Student: The target is a PEGA domain-containing protein from Pseudomonadales, possibly just one domain of it. Where does our 64-residue minibinder sit on it?

Target: MRFWLLALLSMVISGCITPYESDSPDSVELLSNYPILRLDGNPVQDPYRVLMSAGEHEIEIQFKTYSNEPICRFVLDAIDNTRYEVTDSGDEFPLTLYRWVYVNKLWSRRTAPLNPLSCN

Starting binder: GLIEFLEYLYEIVIEIRRRRDERIRRLLIERFRNEIRQYYRETGGAGAREIRRTVRIYYRLIYA

The predicted pose of the binder on its target:
């Protein structure tokens, strides 16, 4: 009798349901308007949206235009639970990586511009 | 040339239509517009009539 109850209890304990909103190890989101090729040397699945952990990452993005296709390389020290965005810039390099600012429950503006190490 | 550029733009249109995430769609639409401006700057406006005609069609595909 008690053996069956202990066996049922063990199954319930082993079958613990993890909360849906548990933290993911990939808590950093990067969006890009140009194809992201690699994250830390590994090909990415979605070229326009990559999830990654906090910490230092190497990111390769192809600045694929009508006339040429240089590869821009970034080193990002990613902050946990943060969103980043790569887009065109008018500056020395063709692409810039921005951090999004979350103010008053809204993503408000791009900040902390990061230039690529190279685009060639 | 002009035809190759319009084909390149069409590839961007297709990618915009595949995306359900409005943040990614916004980024790709911004790229689409920037590529047209850049082409016009580089060529001095070559093929402007054909570009306007084709882009009108492409906008219907984007916002359909």
């Amino acid at each position: 009798m008690r053996f069956w109850l202990l066996a049922l209890l063990s199954m319930v304990i082993s079958g613990c349901i993890t909360p849906y909103e548990s933290d993911s190890p990939d808590s950093v989101e990067l969006l890009s308007n140009y194809p992201i090729l690699r994250l830390d040397g590994n090909p990415v699945q979605d070229p326009y949206r990559v999830l990654m952990s906090a910490g230092e990452h190497e990111i390769e993005i192809q600045f694929k235009t009508y006339s040429n296709e240089p590869i821009c390389r970034f080193v990002l020290d990613a902050i946990d639970n943060t969103r980043y965005e790569v887009t065109d810039s008018g500056d020395e390099f063709p692409l810039t990586l921005y951090r999004w600012v979350y103010v008053n429950k809204l993503w408000s503006r791009r900040t902390a511009p990061l230039n690529p190490l190279s685009c060639n | 040339g002009l035809i190759e550029f319009l084909e390149y733009l069409y590839e961007i249109v297709i990618e915009i239509r595949r995306r359900r995430d409005e943040r990614i769609r916004r980024l790709l639409i911004e790229r689409f517009r920037n590529e047209i401006r850049q082409y016009y700057r580089e060529t001095g406006g070559a093929g402007a009539r054909e570009i306007r005609r084709t882009v009108r069609i492409y906008y219907r595909l984007i916002y359909a």

Tutor: Its first two helices lie against several target strands and their adjoining loops. Every structure and binding effect we discuss is computed, not measured. Each candidate makes changes to the template, meaning the best binder so far.

Student: What happens with R23I/I24L/L28A? Binder R23 forms a salt bridge with target E29 and touches target L31 and R83, while I24 meets target R49 and L28 meets target Y48.

Tutor: Predicted binding is much weaker. No reliable pose emerges, and the effects of the three changes can't be separated.

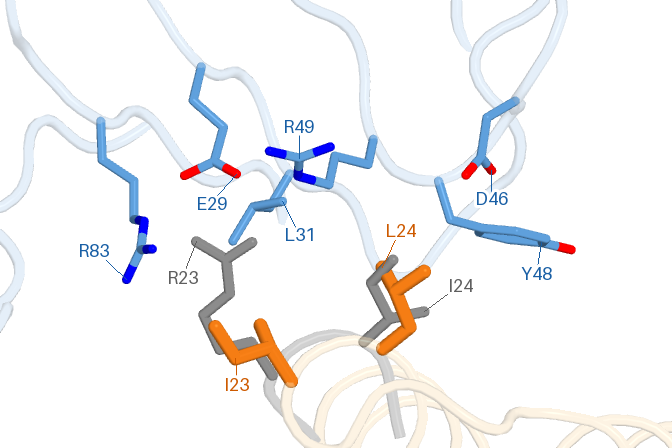
R23I and I24L near target E29, L31 and R49, with old side chains gray, new ones orange and target residues blue. These views use one predicted model apiece and draw its polar contacts as dashes; the description keeps to bonds found in a majority of the models.

Student: And L28S/E30T/Y39D? L28 rests on target Y48, E30 grazes target T87, and Y39 lies against target Y66.

Tutor: Again, predicted binding is far weaker. The binder's placement is uncertain. Putting small polar groups in place of two large side chains may strip cover from the target's tyrosines.

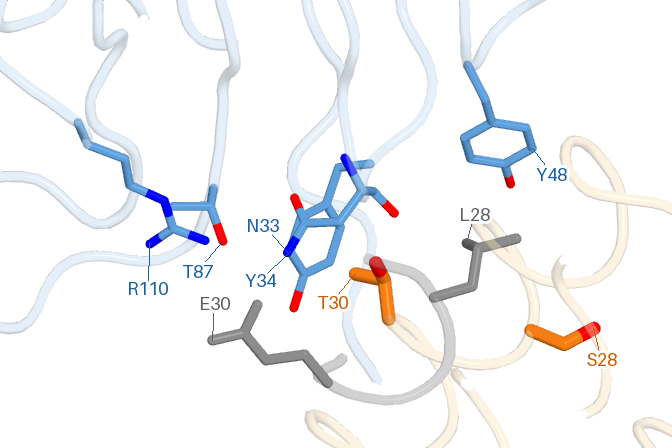
E30T and L28S, overlaid on the earlier pose, near target Y48 and T87.

Student: What about L28I alone, at that contact with target Y48?

Tutor: It weakens predicted binding and leaves no dependable pose. Isoleucine is also hydrophobic but branches closer to the backbone, so shape probably matters here.

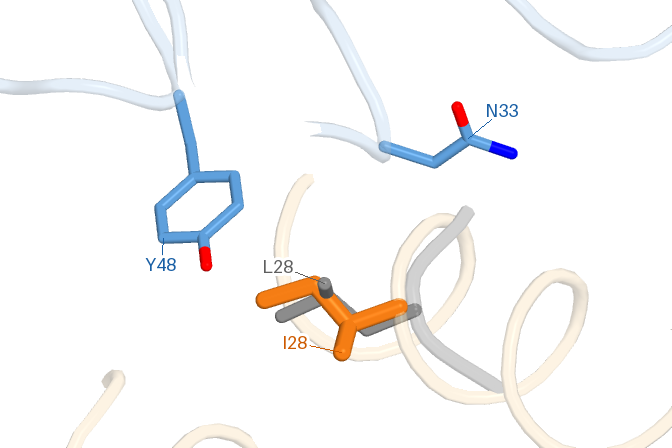
L28I beside target N33 and Y48.

Student: Binder L27 nestles among target L31, S32, N33 and E85. What does L27A do?

Tutor: Predicted binding becomes much weaker. The new contacts can't be assigned, but alanine is probably too small to cover that patch.

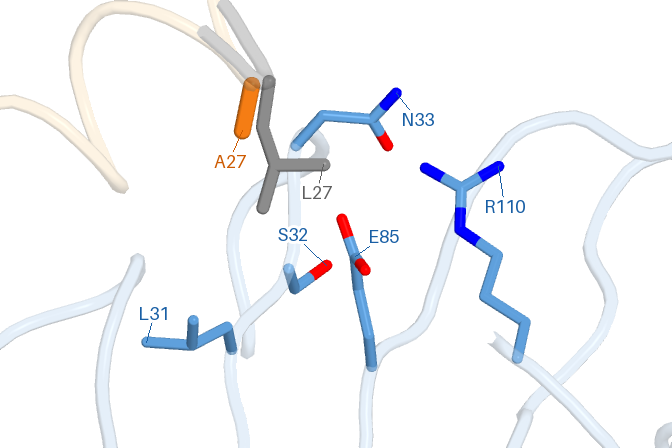
L27A among target L31, S32, N33 and E85.

Student: How about R23V, replacing the arginine that pairs with target E29?

Tutor: Predicted binding is about the same, so the template stays. Valine only brushes target L31, R83 and W100. Binder E11 gains a salt bridge to target K64, while G1 loses its backbone hydrogen bond to target Y66. Arginine's attraction to E29 may be offset by repulsion from target R49 and R83.

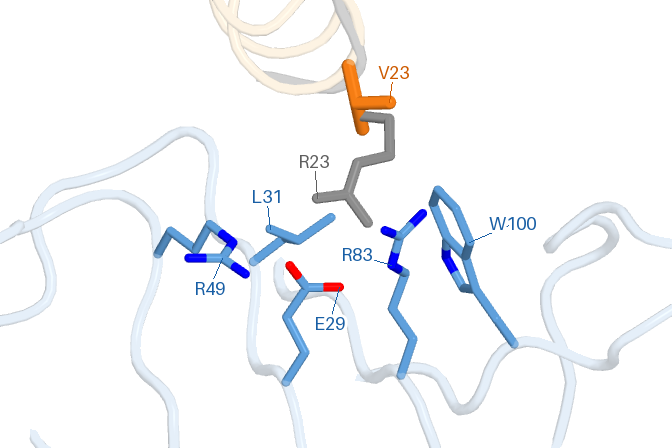
R23V near target E29, L31, R49 and R83.

Student: Binder R19, in a loop, makes a salt bridge with target D46. What about R19K?

Tutor: That candidate has weaker predicted binding and no trustworthy pose. Lysine keeps the charge, which suggests that arginine's reach or its forked hydrogen-bonding tip matters.

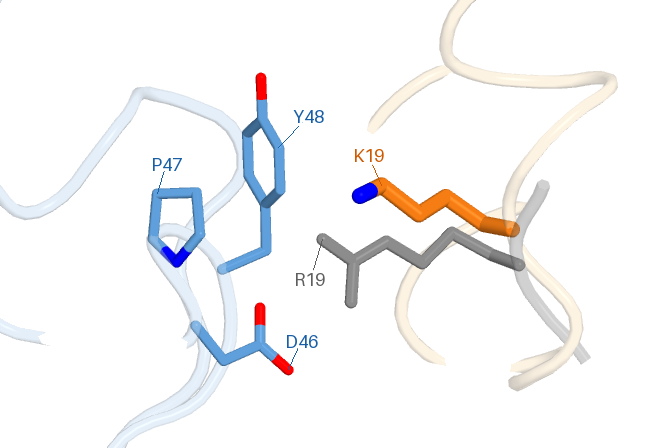
R19K near target D46, P47 and Y48.

Student: And I24L by itself, where isoleucine leans on target R49?

Tutor: Predicted binding holds level, and the change isn't kept. Leucine meets target Y48 instead, binder E35 gains contact with target T65, and R23 loses contact with target R83. Either hydrophobic shape seems acceptable.

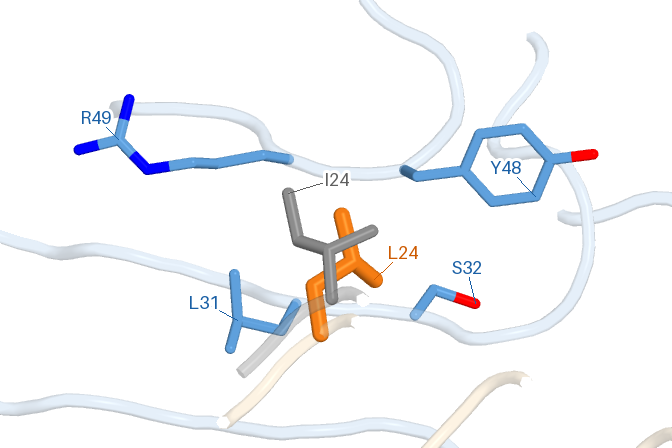
I24L near target L31, Y48 and R49.

Student: E42, on the binder's second helix, has no lasting target contact. What does E42D give?

Tutor: Stronger predicted binding, so this becomes the template. Aspartate just grazes target Y66, and binder G1 loses its backbone hydrogen bond to that residue. These contacts don't explain the gain.

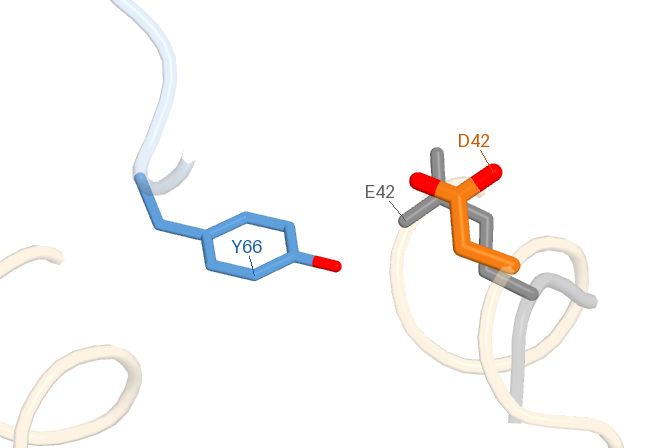
E42D beside target Y66.

Student: On that template, what does L27E do where leucine covers target L31, S32, N33 and E85?

Tutor: Predicted binding is far weaker, with no settled pose. A carboxylate probably pays to shed water there and may be repelled by target E85.

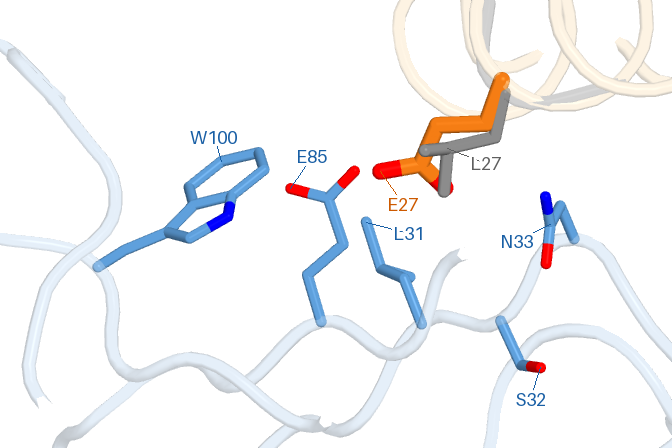
L27E, overlaid on the earlier pose, near target L31, N33 and E85.

Student: How does R19K fare with D42 present, again replacing the partner of target D46?

Tutor: Here predicted binding is much weaker. The pose is again uncertain, and the repeat supports the idea that positive charge alone isn't enough.

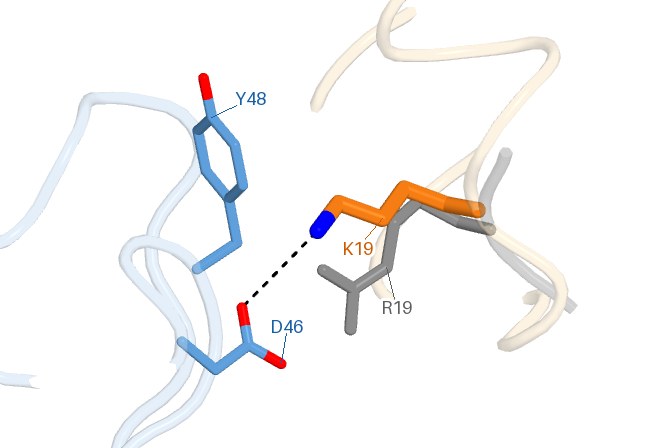
R19K beside target D46 and Y48.

Student: What about I14R/Q38I/R52Y? That is one position on each helix, none in steady contact with the target.

Tutor: Predicted binding is stronger, and all three enter the template. Only I38 reaches the target, lightly touching its F63, T65 and Y66. New hydrogen bonds join binder E30 to target T87, R31 to target Y48, and N34 to target Y34. Binder R31 loses its bond to the backbone of target N33, and packing fades between Y8 and target K64 and between L28 and target N33. The interface may settle differently, but no single change can take the credit.

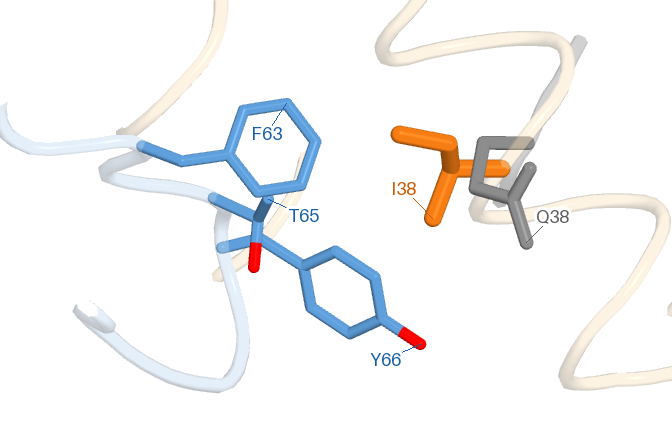
Q38I near target F63, T65 and Y66.

Student: Binder E35 hydrogen-bonds to target Y34 and lies against both it and target T65. What follows from E35Q?

Tutor: Predicted binding strengthens, and Q35 is carried forward. It keeps the hydrogen bond and the T65 contact. Binder Y8 regains packing against target K64, R31 trades a bond to the target backbone at K64 for one at N33, and N34 loses its bond to target Y34. Removing a negative charge may help, perhaps because target D88 is nearby.

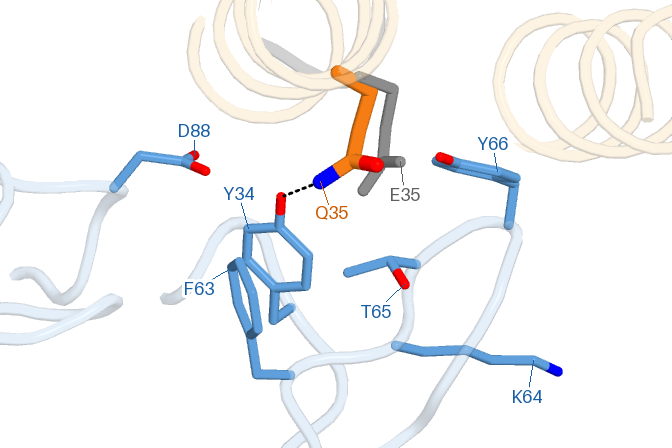
E35Q near target Y34, T65 and D88.

Student: And R31K? That arginine lies along target N33 and Y34 and hydrogen-bonds to the backbone of N33.

Tutor: The result is weaker predicted binding. Lysine preserves the packing but loses the hydrogen bond, which probably depends on arginine's longer reach and extra donors.

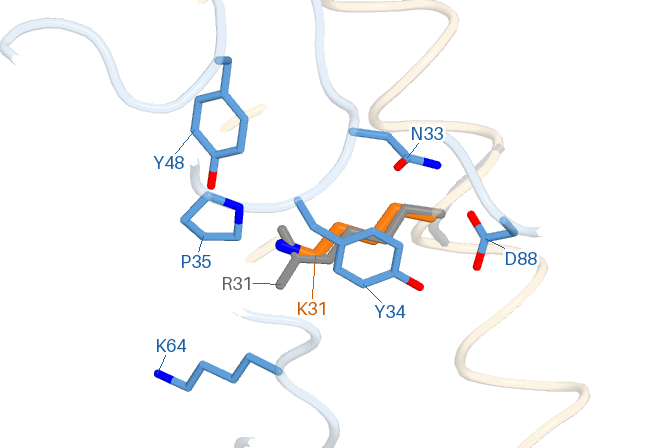
R31K near target N33, Y34 and K64.

Student: What about Q35S, where glutamine bonds to target Y34 and touches target T65?

Tutor: Predicted binding hardly moves, so Q35 stays. Serine only skims Y34. Binder R31 gains a bond to the backbone of target K64, and I24 loses contact with target Y48. Since both neutral residues serve, shedding glutamate's charge seems more important than the Y34 bond.

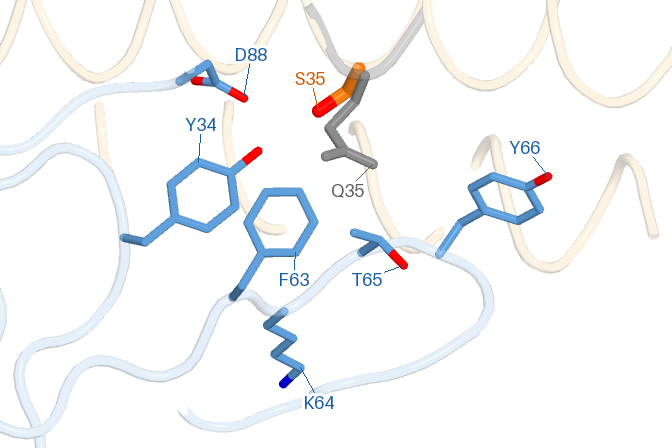
Q35S near target Y34, T65 and D88.

Student: Binder R20 sits in the loop without a steady target partner. What does R20K do?

Tutor: It leaves predicted binding essentially unchanged and isn't adopted. Lysine finds no partner either, which probably explains the contrast with neighboring R19.

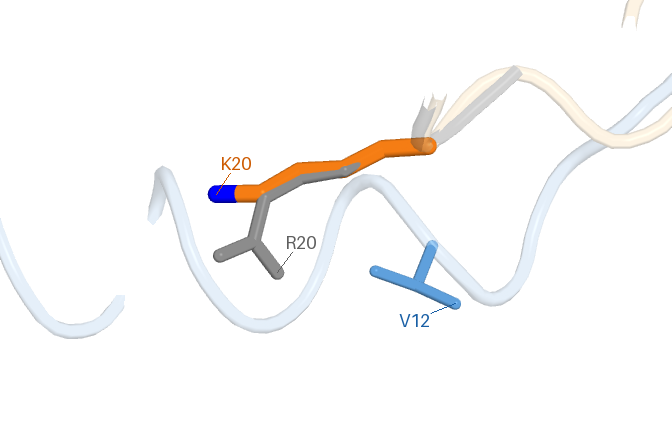
R20K near target V12, with the old binder overlaid on the new pose.

Student: On the binder's first helix, E15 just brushes target Y48. How does E15I fare?

Tutor: Predicted binding is stronger, making this the template. I15 packs against Y48, binder I24 shifts from Y48 to target L31, and L27 gains a backbone hydrogen bond to target N33. A hydrophobic side chain likely suits the tyrosine ring better than a carboxylate does.

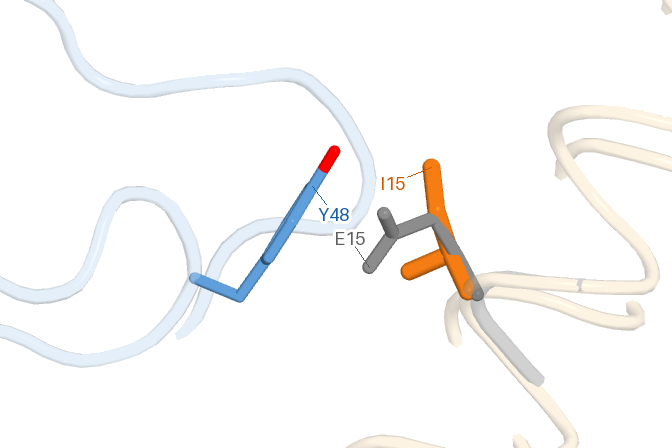
E15I beside target Y48.

Student: What about L27A/Q35E/I38Q? L27 covers the patch around target L31 and N33, Q35 bonds to target Y34, and I38 grazes target F63.

Tutor: This candidate shows much weaker predicted binding and can't be placed reliably. L27A was damaging alone and glutamate was less favored at binder position 35, so both may contribute, though their shares are unknown.

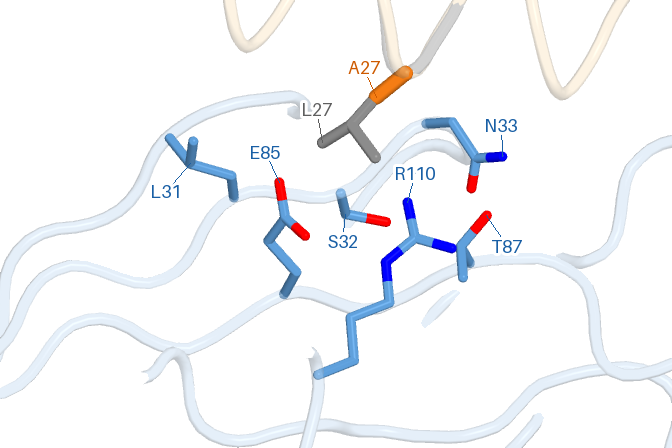
L27A, overlaid on the earlier pose, near target L31, S32, N33 and E85.

Student: And I38K, at that light contact with target F63?

Tutor: Predicted binding is comparable, so I38 remains. Lysine lies against target T65 and Y66, and binder D42 also packs against Y66, but L27 loses its backbone bond to target N33. The gains and the loss may cancel.

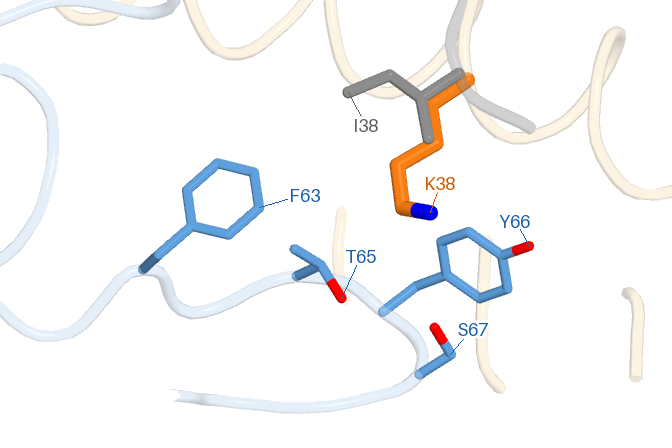
I38K near target F63, T65 and Y66.

Student: Binder R37, on the second helix, has no persistent target contact. What about R37K?

Tutor: There is no real difference in predicted binding, and the template stands. Lysine also stays clear of the target, presumably leaving little to affect.

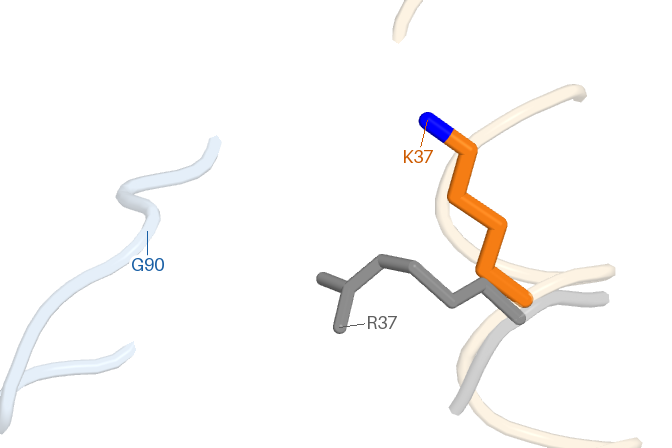
R37K with target G90.

Student: Which design comes out best overall?

Tutor: The one carrying I14R/E15I/E35Q/Q38I/E42D/R52Y. Its predicted binding is far stronger than the starting binder's, and its interface is modelled with confidence.

Final binder: GLIEFLEYLYEIVRIIRRRRDERIRRLLIERFRNQIRIYYRDTGGAGAREIYRTVRIYYRLIYA

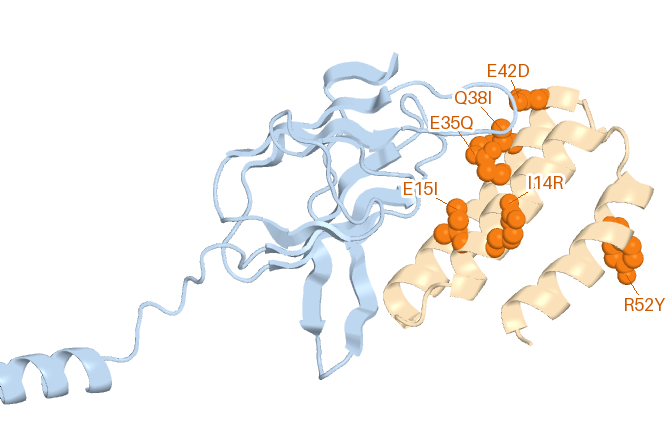
The whole final complex, with the target pale blue, the binder pale orange and side chains that differ from the start as orange spheres.

Student: So what does this target want from a binder?

Tutor: The predictions favor a hydrophobic center: leucine at binder position 27 over target L31, S32, N33 and E85, with leucine at 28 and isoleucine at 15 against target Y48. Binder position 24 accepts isoleucine or leucine. The binder's aromatic F5, Y8 and Y39 gather around target Y66, though none is tested alone.

Around that center, they favor arginine at binder position 19 for target D46, arginine at 31 for the target backbone, and a neutral polar residue at 35 beside target Y34. Aspartate at binder position 42 is preferred to glutamate for unclear reasons, while 20, 23, 37 and 38 tolerate the single changes tried.

They argue against shrinking or charging binder L27, reshaping L28, putting glutamate back at 35, or treating lysine as a substitute for arginine at 19 or 31.